# Reshaping a minibinder against a Deinococcus DUF3349 protein

The binder covers a helical surface on a DUF3349 domain-containing protein from Deinococcus. Tyrosines on this surface offer broad rings for packing, while aspartates, arginines and amide side chains offer salt bridges and hydrogen bonds.

Target sequence: MTDPSTDALPDELKNGAQWLRHVFPDGIPEQQYHALLAVLDPEFSDRQLARLIAHVTGRDYAYVLNDLYRIQATLPADLDLEPVRQHLNNQGFPDALDADGSHAKSSLQHPHHGRDR

The starting design is an 89-residue minibinder that meets this surface mainly through its third and fourth helices.

Starting sequence: SFKEFFEEIEEVLGPEDFEELKEKYKEKFENAGSSGFYDYLKILQRAFGNLDPDDPEQNKEDLKAFLKLNPELLAKVIQEAEKEAEEEQ

The two are predicted to dock like this:
Amino acid sequence: MTDPSTDALPDELKNGAQWLRHVFPDGIPEQQYHALLAVLDPEFSDRQLARLIAHVTGRDYAYVLNDLYRIQATLPADLDLEPVRQHLNNQGFPDALDADGSHAKSSLQHPHHGRDR
Amino acid sequence: SFKEFFEEIEEVLGPEDFEELKEKYKEKFENAGSSGFYDYLKILQRAFGNLDPDDPEQNKEDLKAFLKLNPELLAKVIQEAEKEAEEEQ
């Protein structure tokens, strides 16, 4: 809150940050953090998603990026994505990320696992 | 391979920054043989798959921070690269 460097968020992520704060007005629950990373992964590059989540949660960017690498390398079998996916869907995910027309969908062309969906 | 990642780390960080990082975490390298994580190559493939050739400064910062958070992984990269180099001789 007290750090003006949050204004350094790239323009293409500002809509996502605003939307996530709307979806989680009381903050992202700790028990949903890893599932949220997994659900959002297809919509952003790892670097973009790490910047976005660090910005919204106040977590350190490098720690979030490290969490992303580990989740994507080894998705825990007991990680239940459905509650987070349903909550986001009820708020218009993924189309809500496109709502202002200011985000860059070009970053969605990351080849590493975005097979279907 | 770990040797390919070793060479890529040096290319991204430069030889001076890579040597500095190796010196800083020297004790962790000496203890590297006991890691319980078996997905090192998969994690490395993800980390290097995210490098953006148009943003070399961010690549350097991200890789340096990643290796500092994962000293056992750095130690494994160095250890296996040296082992592979010896086997090629």

Every structure and binding outcome described here is computed, not measured. Each mutant is built from and compared with the parent, the best design up to that point. All replacements are in the binder.

## Arg46Phe, Leu51Met and Asn59Gln

Arg46, on helix 3, lies against target Tyr69 and hydrogen-bonds to target Gln72. Loop residue Leu51 grazes target Arg47, with which Asn59 on helix 4 forms a hydrogen bond.

With these replacements introduced, predicted affinity falls sharply, and the parent stays. The mutant cannot be placed reliably on the target. Exchanging arginine's hydrogen-bonding tip for a nonpolar ring may contribute, as may lengthening the amide at position 59.

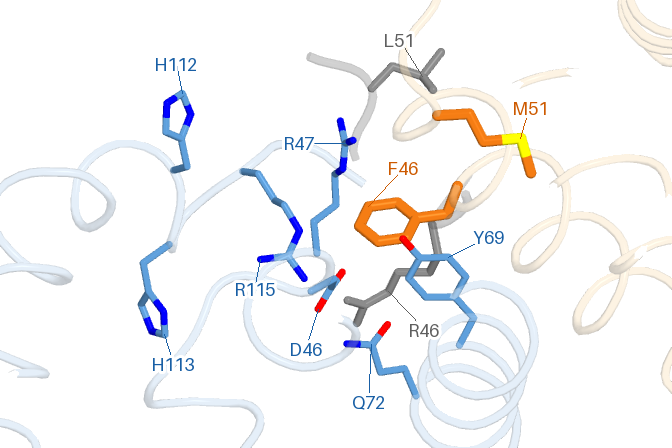
Arg46Phe and Leu51Met are shown with old side chains in gray, new ones in orange, and target residues, including Arg47, Tyr69 and Gln72, in blue. Throughout, dashed lines are the polar contacts of just the one model drawn; the text counts only contacts that most of the models share.

## Asp62Arg and Phe66Ser

On helix 4, Asp62 forms a salt bridge with target Arg47, hydrogen-bonds to target Tyr61 and touches target Leu65. One turn along, Phe66 rests against target Tyr69.

If both replacements are made, binding is predicted to be far poorer, so neither is kept. No dependable binding geometry emerges. Plausibly, the new arginine repels target Arg47, while serine is too small to replace the aromatic contact.

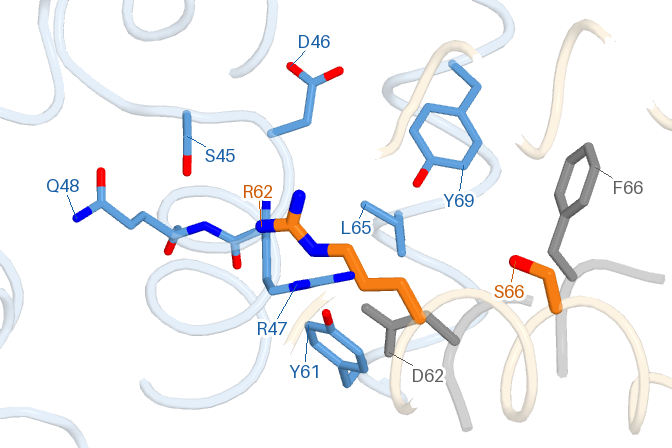
Asp62Arg and Phe66Ser are overlaid on the parent's pose near target Arg47, Tyr61 and Tyr69.

## Glu27Asp and Gly36Glu

Glu27 lies in a loop and Gly36 in helix 3. Neither makes lasting contact with the target.

Given these replacements, the mutant is expected to surpass the parent in binding, and it becomes the new parent. The new residues also stay off the target, so direct contacts do not explain the gain. Glutamate favors helices more than glycine does and might steady helix 3.

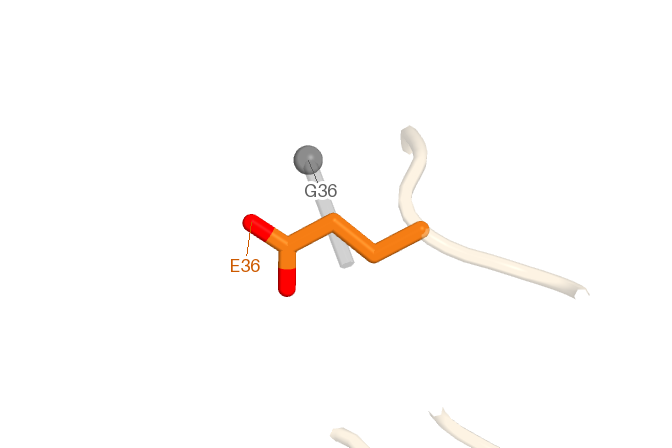
Gly36Glu is shown with the old binder overlaid on the new pose and no target residue close enough to draw.

## Arg46Lys and Ala65Gly

In the current parent, Arg46 forms salt bridges with target Asp41 and Asp46 and leans on target Tyr69. Ala65, on helix 4, just reaches target Ala62.

This mutant is predicted to bind less strongly and is set aside. Lys46 touches target Tyr69, Gln72 and Ala73 but makes neither salt bridge, and Gly65 has no lasting contact. These losses may outweigh a new hydrogen bond from binder Gln58 to target Arg51.

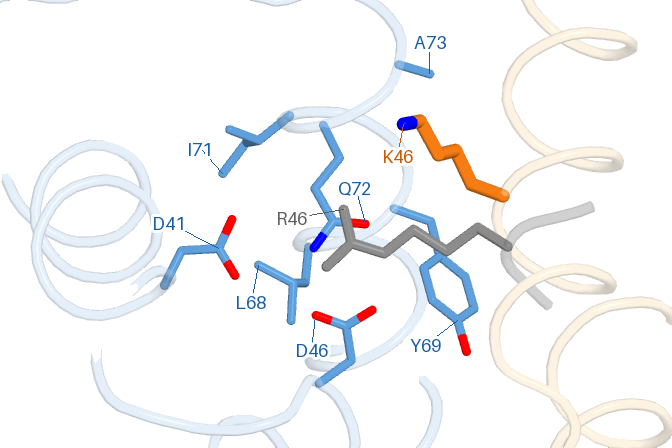
Arg46Lys is shown with target Asp41, Asp46, Tyr69, Gln72 and Ala73.

## Arg46Lys and Asp62Tyr

Both replacements fall on charge pairs: binder Arg46 with target Asp41 and Asp46, and binder Asp62 with target Arg47.

With lysine and tyrosine introduced, computed affinity drops steeply, and the parent is retained. The modelled complex is too uncertain to interpret. Lysine also appears in the previous, milder setback, which casts suspicion on the bulky, uncharged tyrosine.

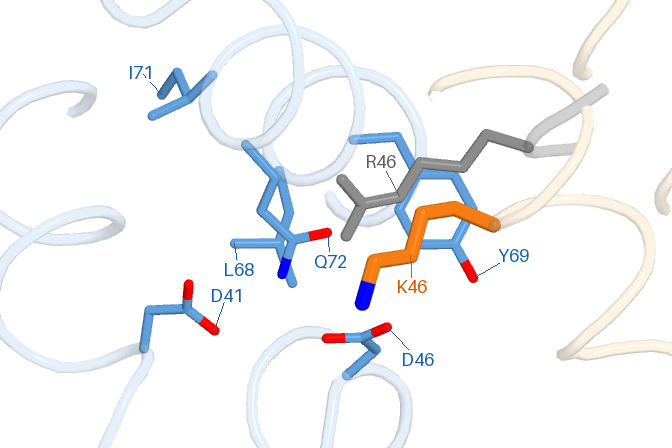
Arg46Lys appears beside target Asp41, Asp46, Tyr69 and Gln72.

## Gly49Ala, Asn70Gly and Glu86Lys

Asn70, in the loop after helix 4, hydrogen-bonds to target Asn66 and Arg70. Gly49 on helix 3 and Glu86 on helix 5 have no regular partner on the target.

If these replacements are made, binding is expected to be much poorer, and the mutant is dropped. Its placement is unresolved. Glycine cannot supply asparagine's side-chain hydrogen bonds, although the other replacements could also matter through the fold or the overall charge.

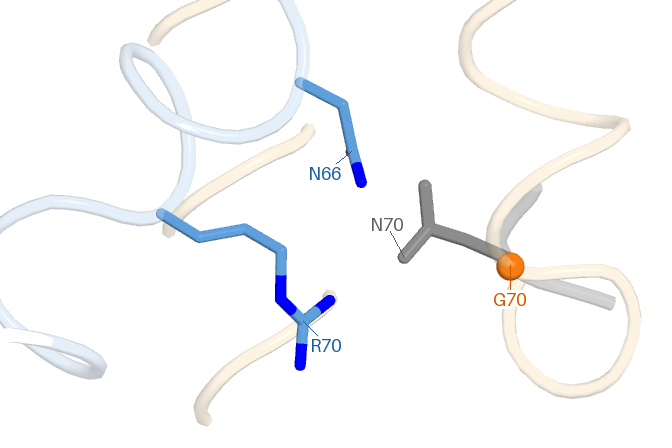
Asn70Gly is overlaid on the parent's pose beside target Asn66 and Arg70.

## Ile43Thr and Asp62Lys

Ile43, on helix 3, sits against target Arg70, while Asp62 engages target Arg47, Tyr61 and Leu65.

Given this pair, the mutant is expected to fall far short of the parent in binding, and is discarded. It has no trustworthy modelled position. Charge reversal opposite target Arg47 is again a likely cause, and threonine also offers less nonpolar surface than isoleucine.

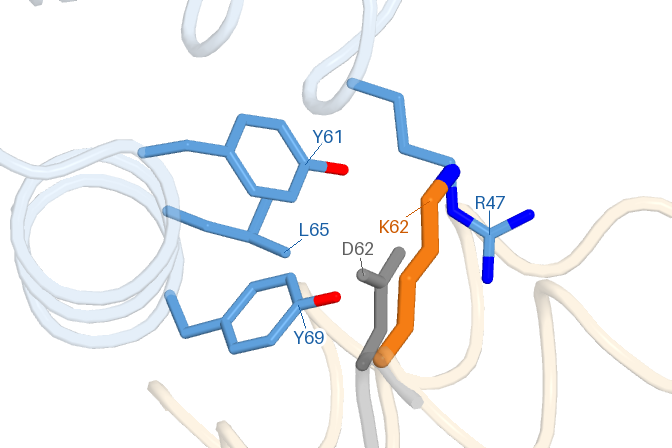
Asp62Lys is overlaid on the parent's pose near target Arg47, Tyr61 and Leu65.

## Leu51Ile and Leu69Val

Leu51 brushes target Arg47. Leu69, at the end of helix 4, nestles against target Tyr63 and Asn66.

The mutant is predicted to bind far less strongly, so the parent stands. No clear docking arrangement is found, although both replacements look conservative. Valine is shorter than leucine and branches nearer the backbone, which may suit this helix poorly.

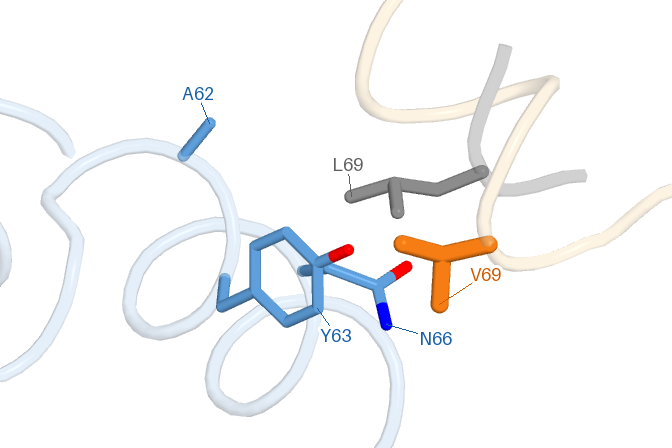
Leu69Val is shown with target Ala62, Tyr63 and Asn66.

## Asn50Thr, Leu51Phe and Asp62Ser

Asn50, on helix 3, touches target Asp46 and hydrogen-bonds to target Tyr69. Leu51 skims target Arg47, the salt-bridge partner of binder Asp62.

With all three introduced, predicted affinity falls heavily, and none is kept. The new contacts cannot be read with confidence. Serine lacks aspartate's charge, so a lost salt bridge is one plausible contributor.

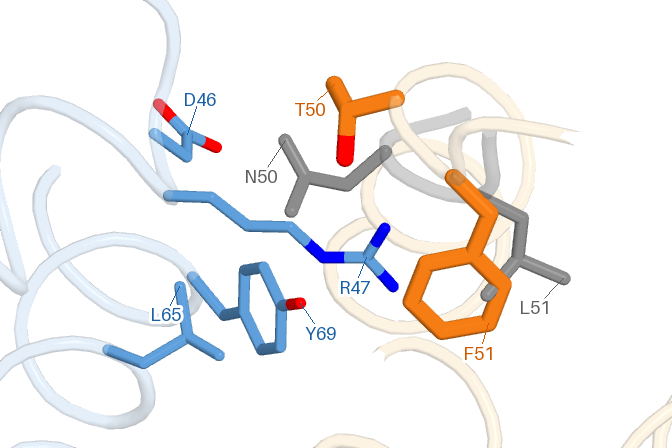
Asn50Thr and Leu51Phe are overlaid on the parent's pose near target Asp46, Arg47 and Tyr69.

## Ile43Met, Phe48Leu and Leu67Phe

Ile43 contacts target Arg70. Phe48 on helix 3 and Leu67 on helix 4 make no sustained contact with the target.

If these replacements are made, modelled binding is better, and the mutant becomes the parent. Met43 reaches both Tyr69 and Arg70 of the target, while Leu48 and Phe67 remain outside the interface. The gain comes even though binder Arg46 loses its salt bridge to target Asp41, and binder Asn50 and Asp62 lose their packing against target Tyr69 and Leu65, respectively. Flexible methionine may fit the surface better, or the other two replacements may adjust how the binder's helices sit together.

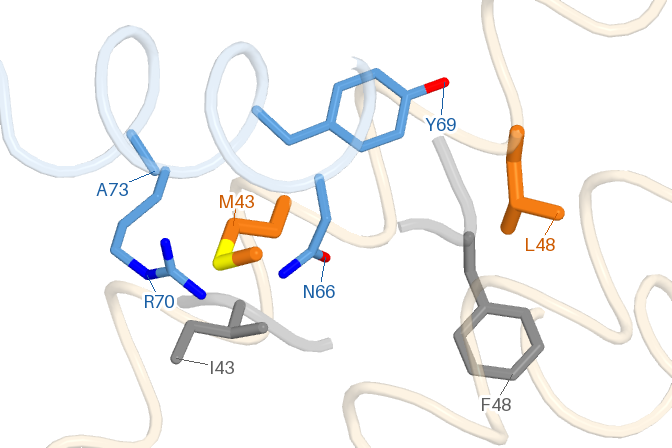
Ile43Met and Phe48Leu are shown with target Asn66, Tyr69, Arg70 and Ala73.

## Lys3Ile and Leu51Asn

Lys3, on helix 1, is outside the interface, and Leu51 has only glancing contact with target Arg47.

This mutant is predicted to bind more strongly and takes over as parent. Ile3 gains no target partner and Asn51 still only grazes the arginine, so the contacts leave the improvement unexplained.

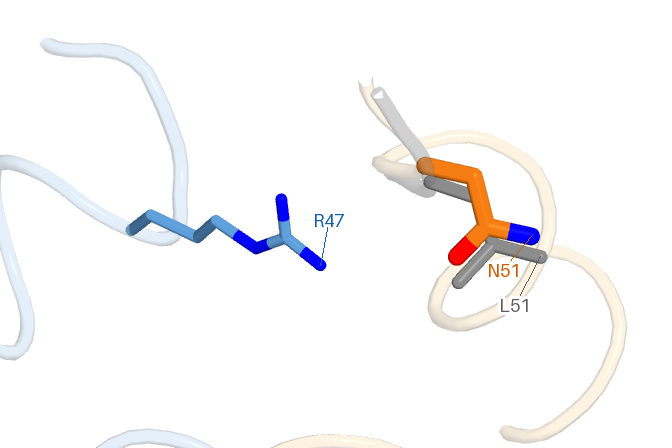
Leu51Asn is shown beside target Arg47.

## Arg46Lys, Asp52Gln and Asp62Glu

Arg46 now pairs with target Asp46, lies against target Tyr69 and hydrogen-bonds to target Gln72. Loop residue Asp52 lightly touches target Arg47, and Asp62 bonds to target Arg47 and Tyr61.

With these replacements introduced, computed affinity falls, and the parent stays. Glu62 preserves both the salt bridge and the hydrogen bond, and Gln52 remains peripheral. Lys46 keeps its packing but loses both polar bonds, suggesting that arginine's broad guanidinium group matters beyond its charge.

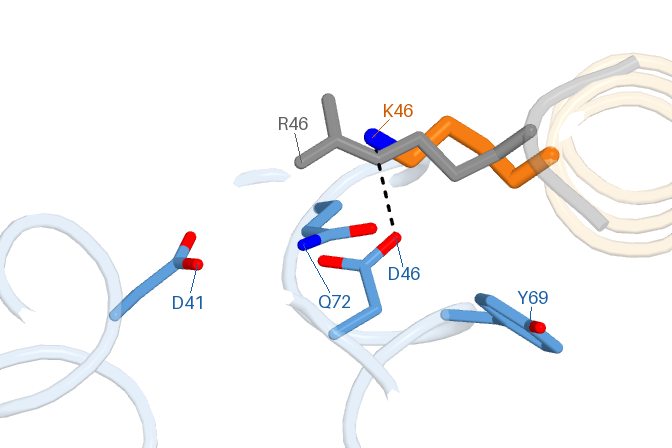
Arg46Lys is drawn among target Asp41, Asp46, Tyr69 and Gln72.

## Lys42Leu, Asp52Tyr and Asn70Ser

Lys42, on helix 3, rests on target Ala73. Asp52 grazes target Arg47, and Asn70 hydrogen-bonds to target Asn66.

If all three are replaced, binding is predicted to be far poorer, and the mutant is not kept. Leu42 still meets target Ala73 and Tyr52 lies against target Arg47, but Ser70 loses hold of the target. The binder shifts, breaking the polar bonds of its Arg46 and parting its Leu69 from target Ala62. Serine may be too short to anchor the loop, or tyrosine's bulk may displace the binder.

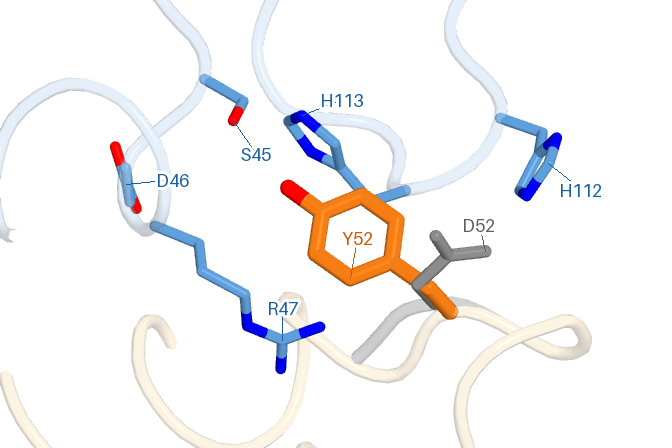
Asp52Tyr is shown near target Asp46 and Arg47, with the old binder overlaid on the new pose.

## Met43Ile, Arg46Met and Leu69Val

Met43 covers target Tyr69 and Arg70, Arg46 bonds to target Asp46 and Gln72, and Leu69 contacts target Ala62, Tyr63 and Asn66.

Given these replacements, the mutant is expected to bind far more weakly than the parent, which remains in place. Ile43 and Val69 keep the same partners, but Met46 only touches target Gln72 and Ala73, and binder Phe66 leaves target Tyr69. Losing arginine's polar bonds and some cover over that tyrosine probably outweighs two gains: binder Ala65 meets target Ala62, and binder Lys68 forms a salt bridge with target Asp60.

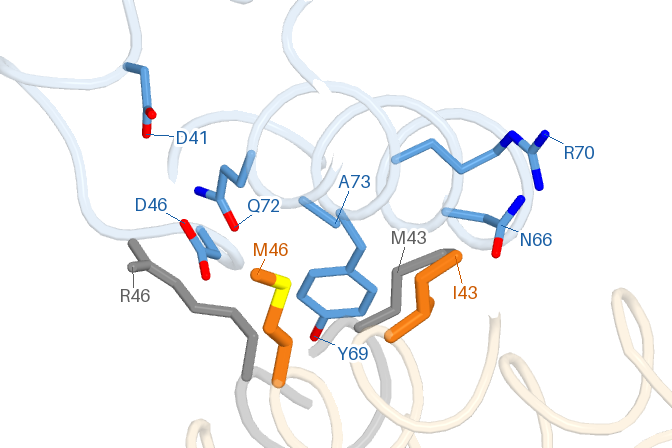
Arg46Met and Met43Ile are shown with target Asp46, Tyr69, Arg70, Gln72 and Ala73.

## Glu10Lys, Ala32Leu and Asp39Ile

Asp39, on helix 3, sits against target Thr74. Glu10 on helix 1 and loop residue Ala32 have no steady partner on the target.

The mutant is predicted to bind more strongly and becomes the parent. Ile39 keeps the threonine contact, and binder Lys42 gains a hydrogen bond to the backbone of target Ala73. Isoleucine may suit threonine's methyl group better than aspartate does, though Lys10 and Leu32, still outside the interface, could help indirectly.

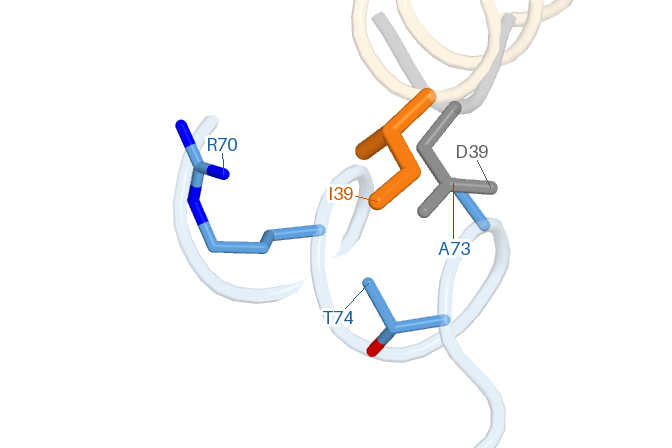
Asp39Ile is shown with target Arg70, Ala73 and Thr74.

## Asn50Glu, Asn51Tyr and Ala65Leu

Asn50 hydrogen-bonds to target Asp46 and Tyr69, and through its backbone to target Arg47. Asn51 and Ala65 just reach target Arg47 and Ala62, respectively.

With these replacements introduced, predicted affinity falls sharply, and the parent is kept. Binder Tyr51 and Gln58 now press against target Arg47, and Leu65 of the binder against target Ala62. However, Glu50 loses the hydrogen bonds and puts a negative charge beside target Asp46, which likely costs more than the added packing returns.

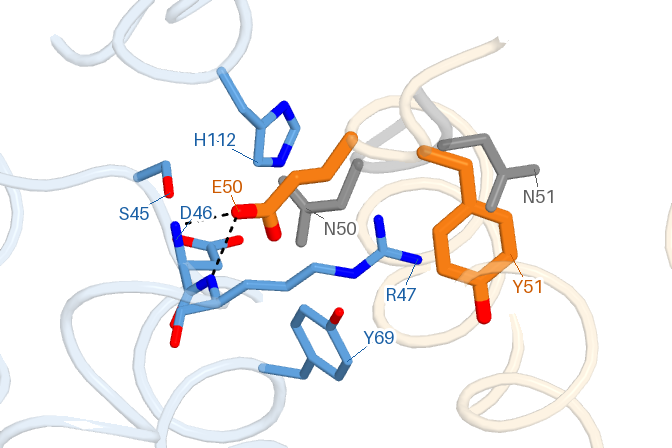
Asn50Glu and Asn51Tyr are shown near target Asp46, Arg47 and Tyr69, with the old binder overlaid on the new pose.

## The resulting design

The best design carries Lys3Ile, Glu10Lys, Glu27Asp, Ala32Leu, Gly36Glu, Asp39Ile, Ile43Met, Phe48Leu, Leu51Asn and Leu67Phe. It is predicted to bind far better than the starting design, with a confidently modelled interface.

Final sequence: SFIEFFEEIKEVLGPEDFEELKEKYKDKFENLGSSEFYIYLKMLQRALGNNDPDDPEQNKEDLKAFFKLNPELLAKVIQEAEKEAEEEQ

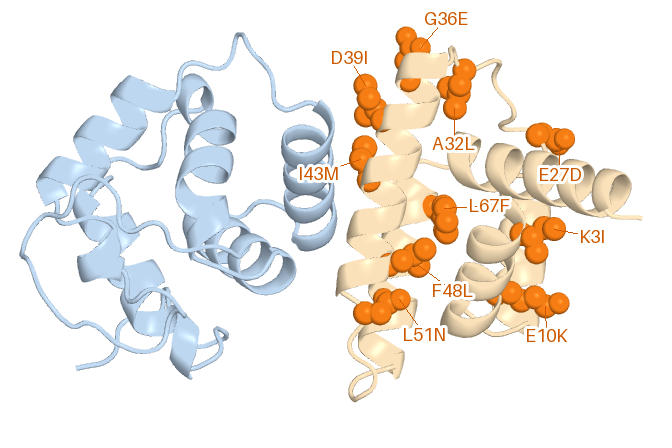
The whole final complex shows the target in pale blue, the binder in pale orange, and side chains that differ from the start as orange spheres.

## What this target wants from a binder

The predictions favor nonpolar contacts bordered by well-matched polar groups. Binder Met43, Ala47 and Phe66 gather around target Tyr69, while binder Ile39 covers target Thr74 and binder Leu69 meets target Ala62, Tyr63 and Asn66.

Among the binder's polar positions, they favor arginine at 46 for target Asp46 and Gln72, and aspartate at 62 for target Arg47 and Tyr61. Asparagines at 50, 59 and 70 and lysine at 42 supply further hydrogen bonds. Every improved mutant also carries replacements outside the interface, so such positions deserve attention.

The predictions disfavor mutants that remove the negative charge at binder position 62, replace Arg46 even with lysine, set an acid beside target Asp46, or shorten binder Leu69 or Asn70. Because the replacements all come in groups, each single-position preference remains an inference.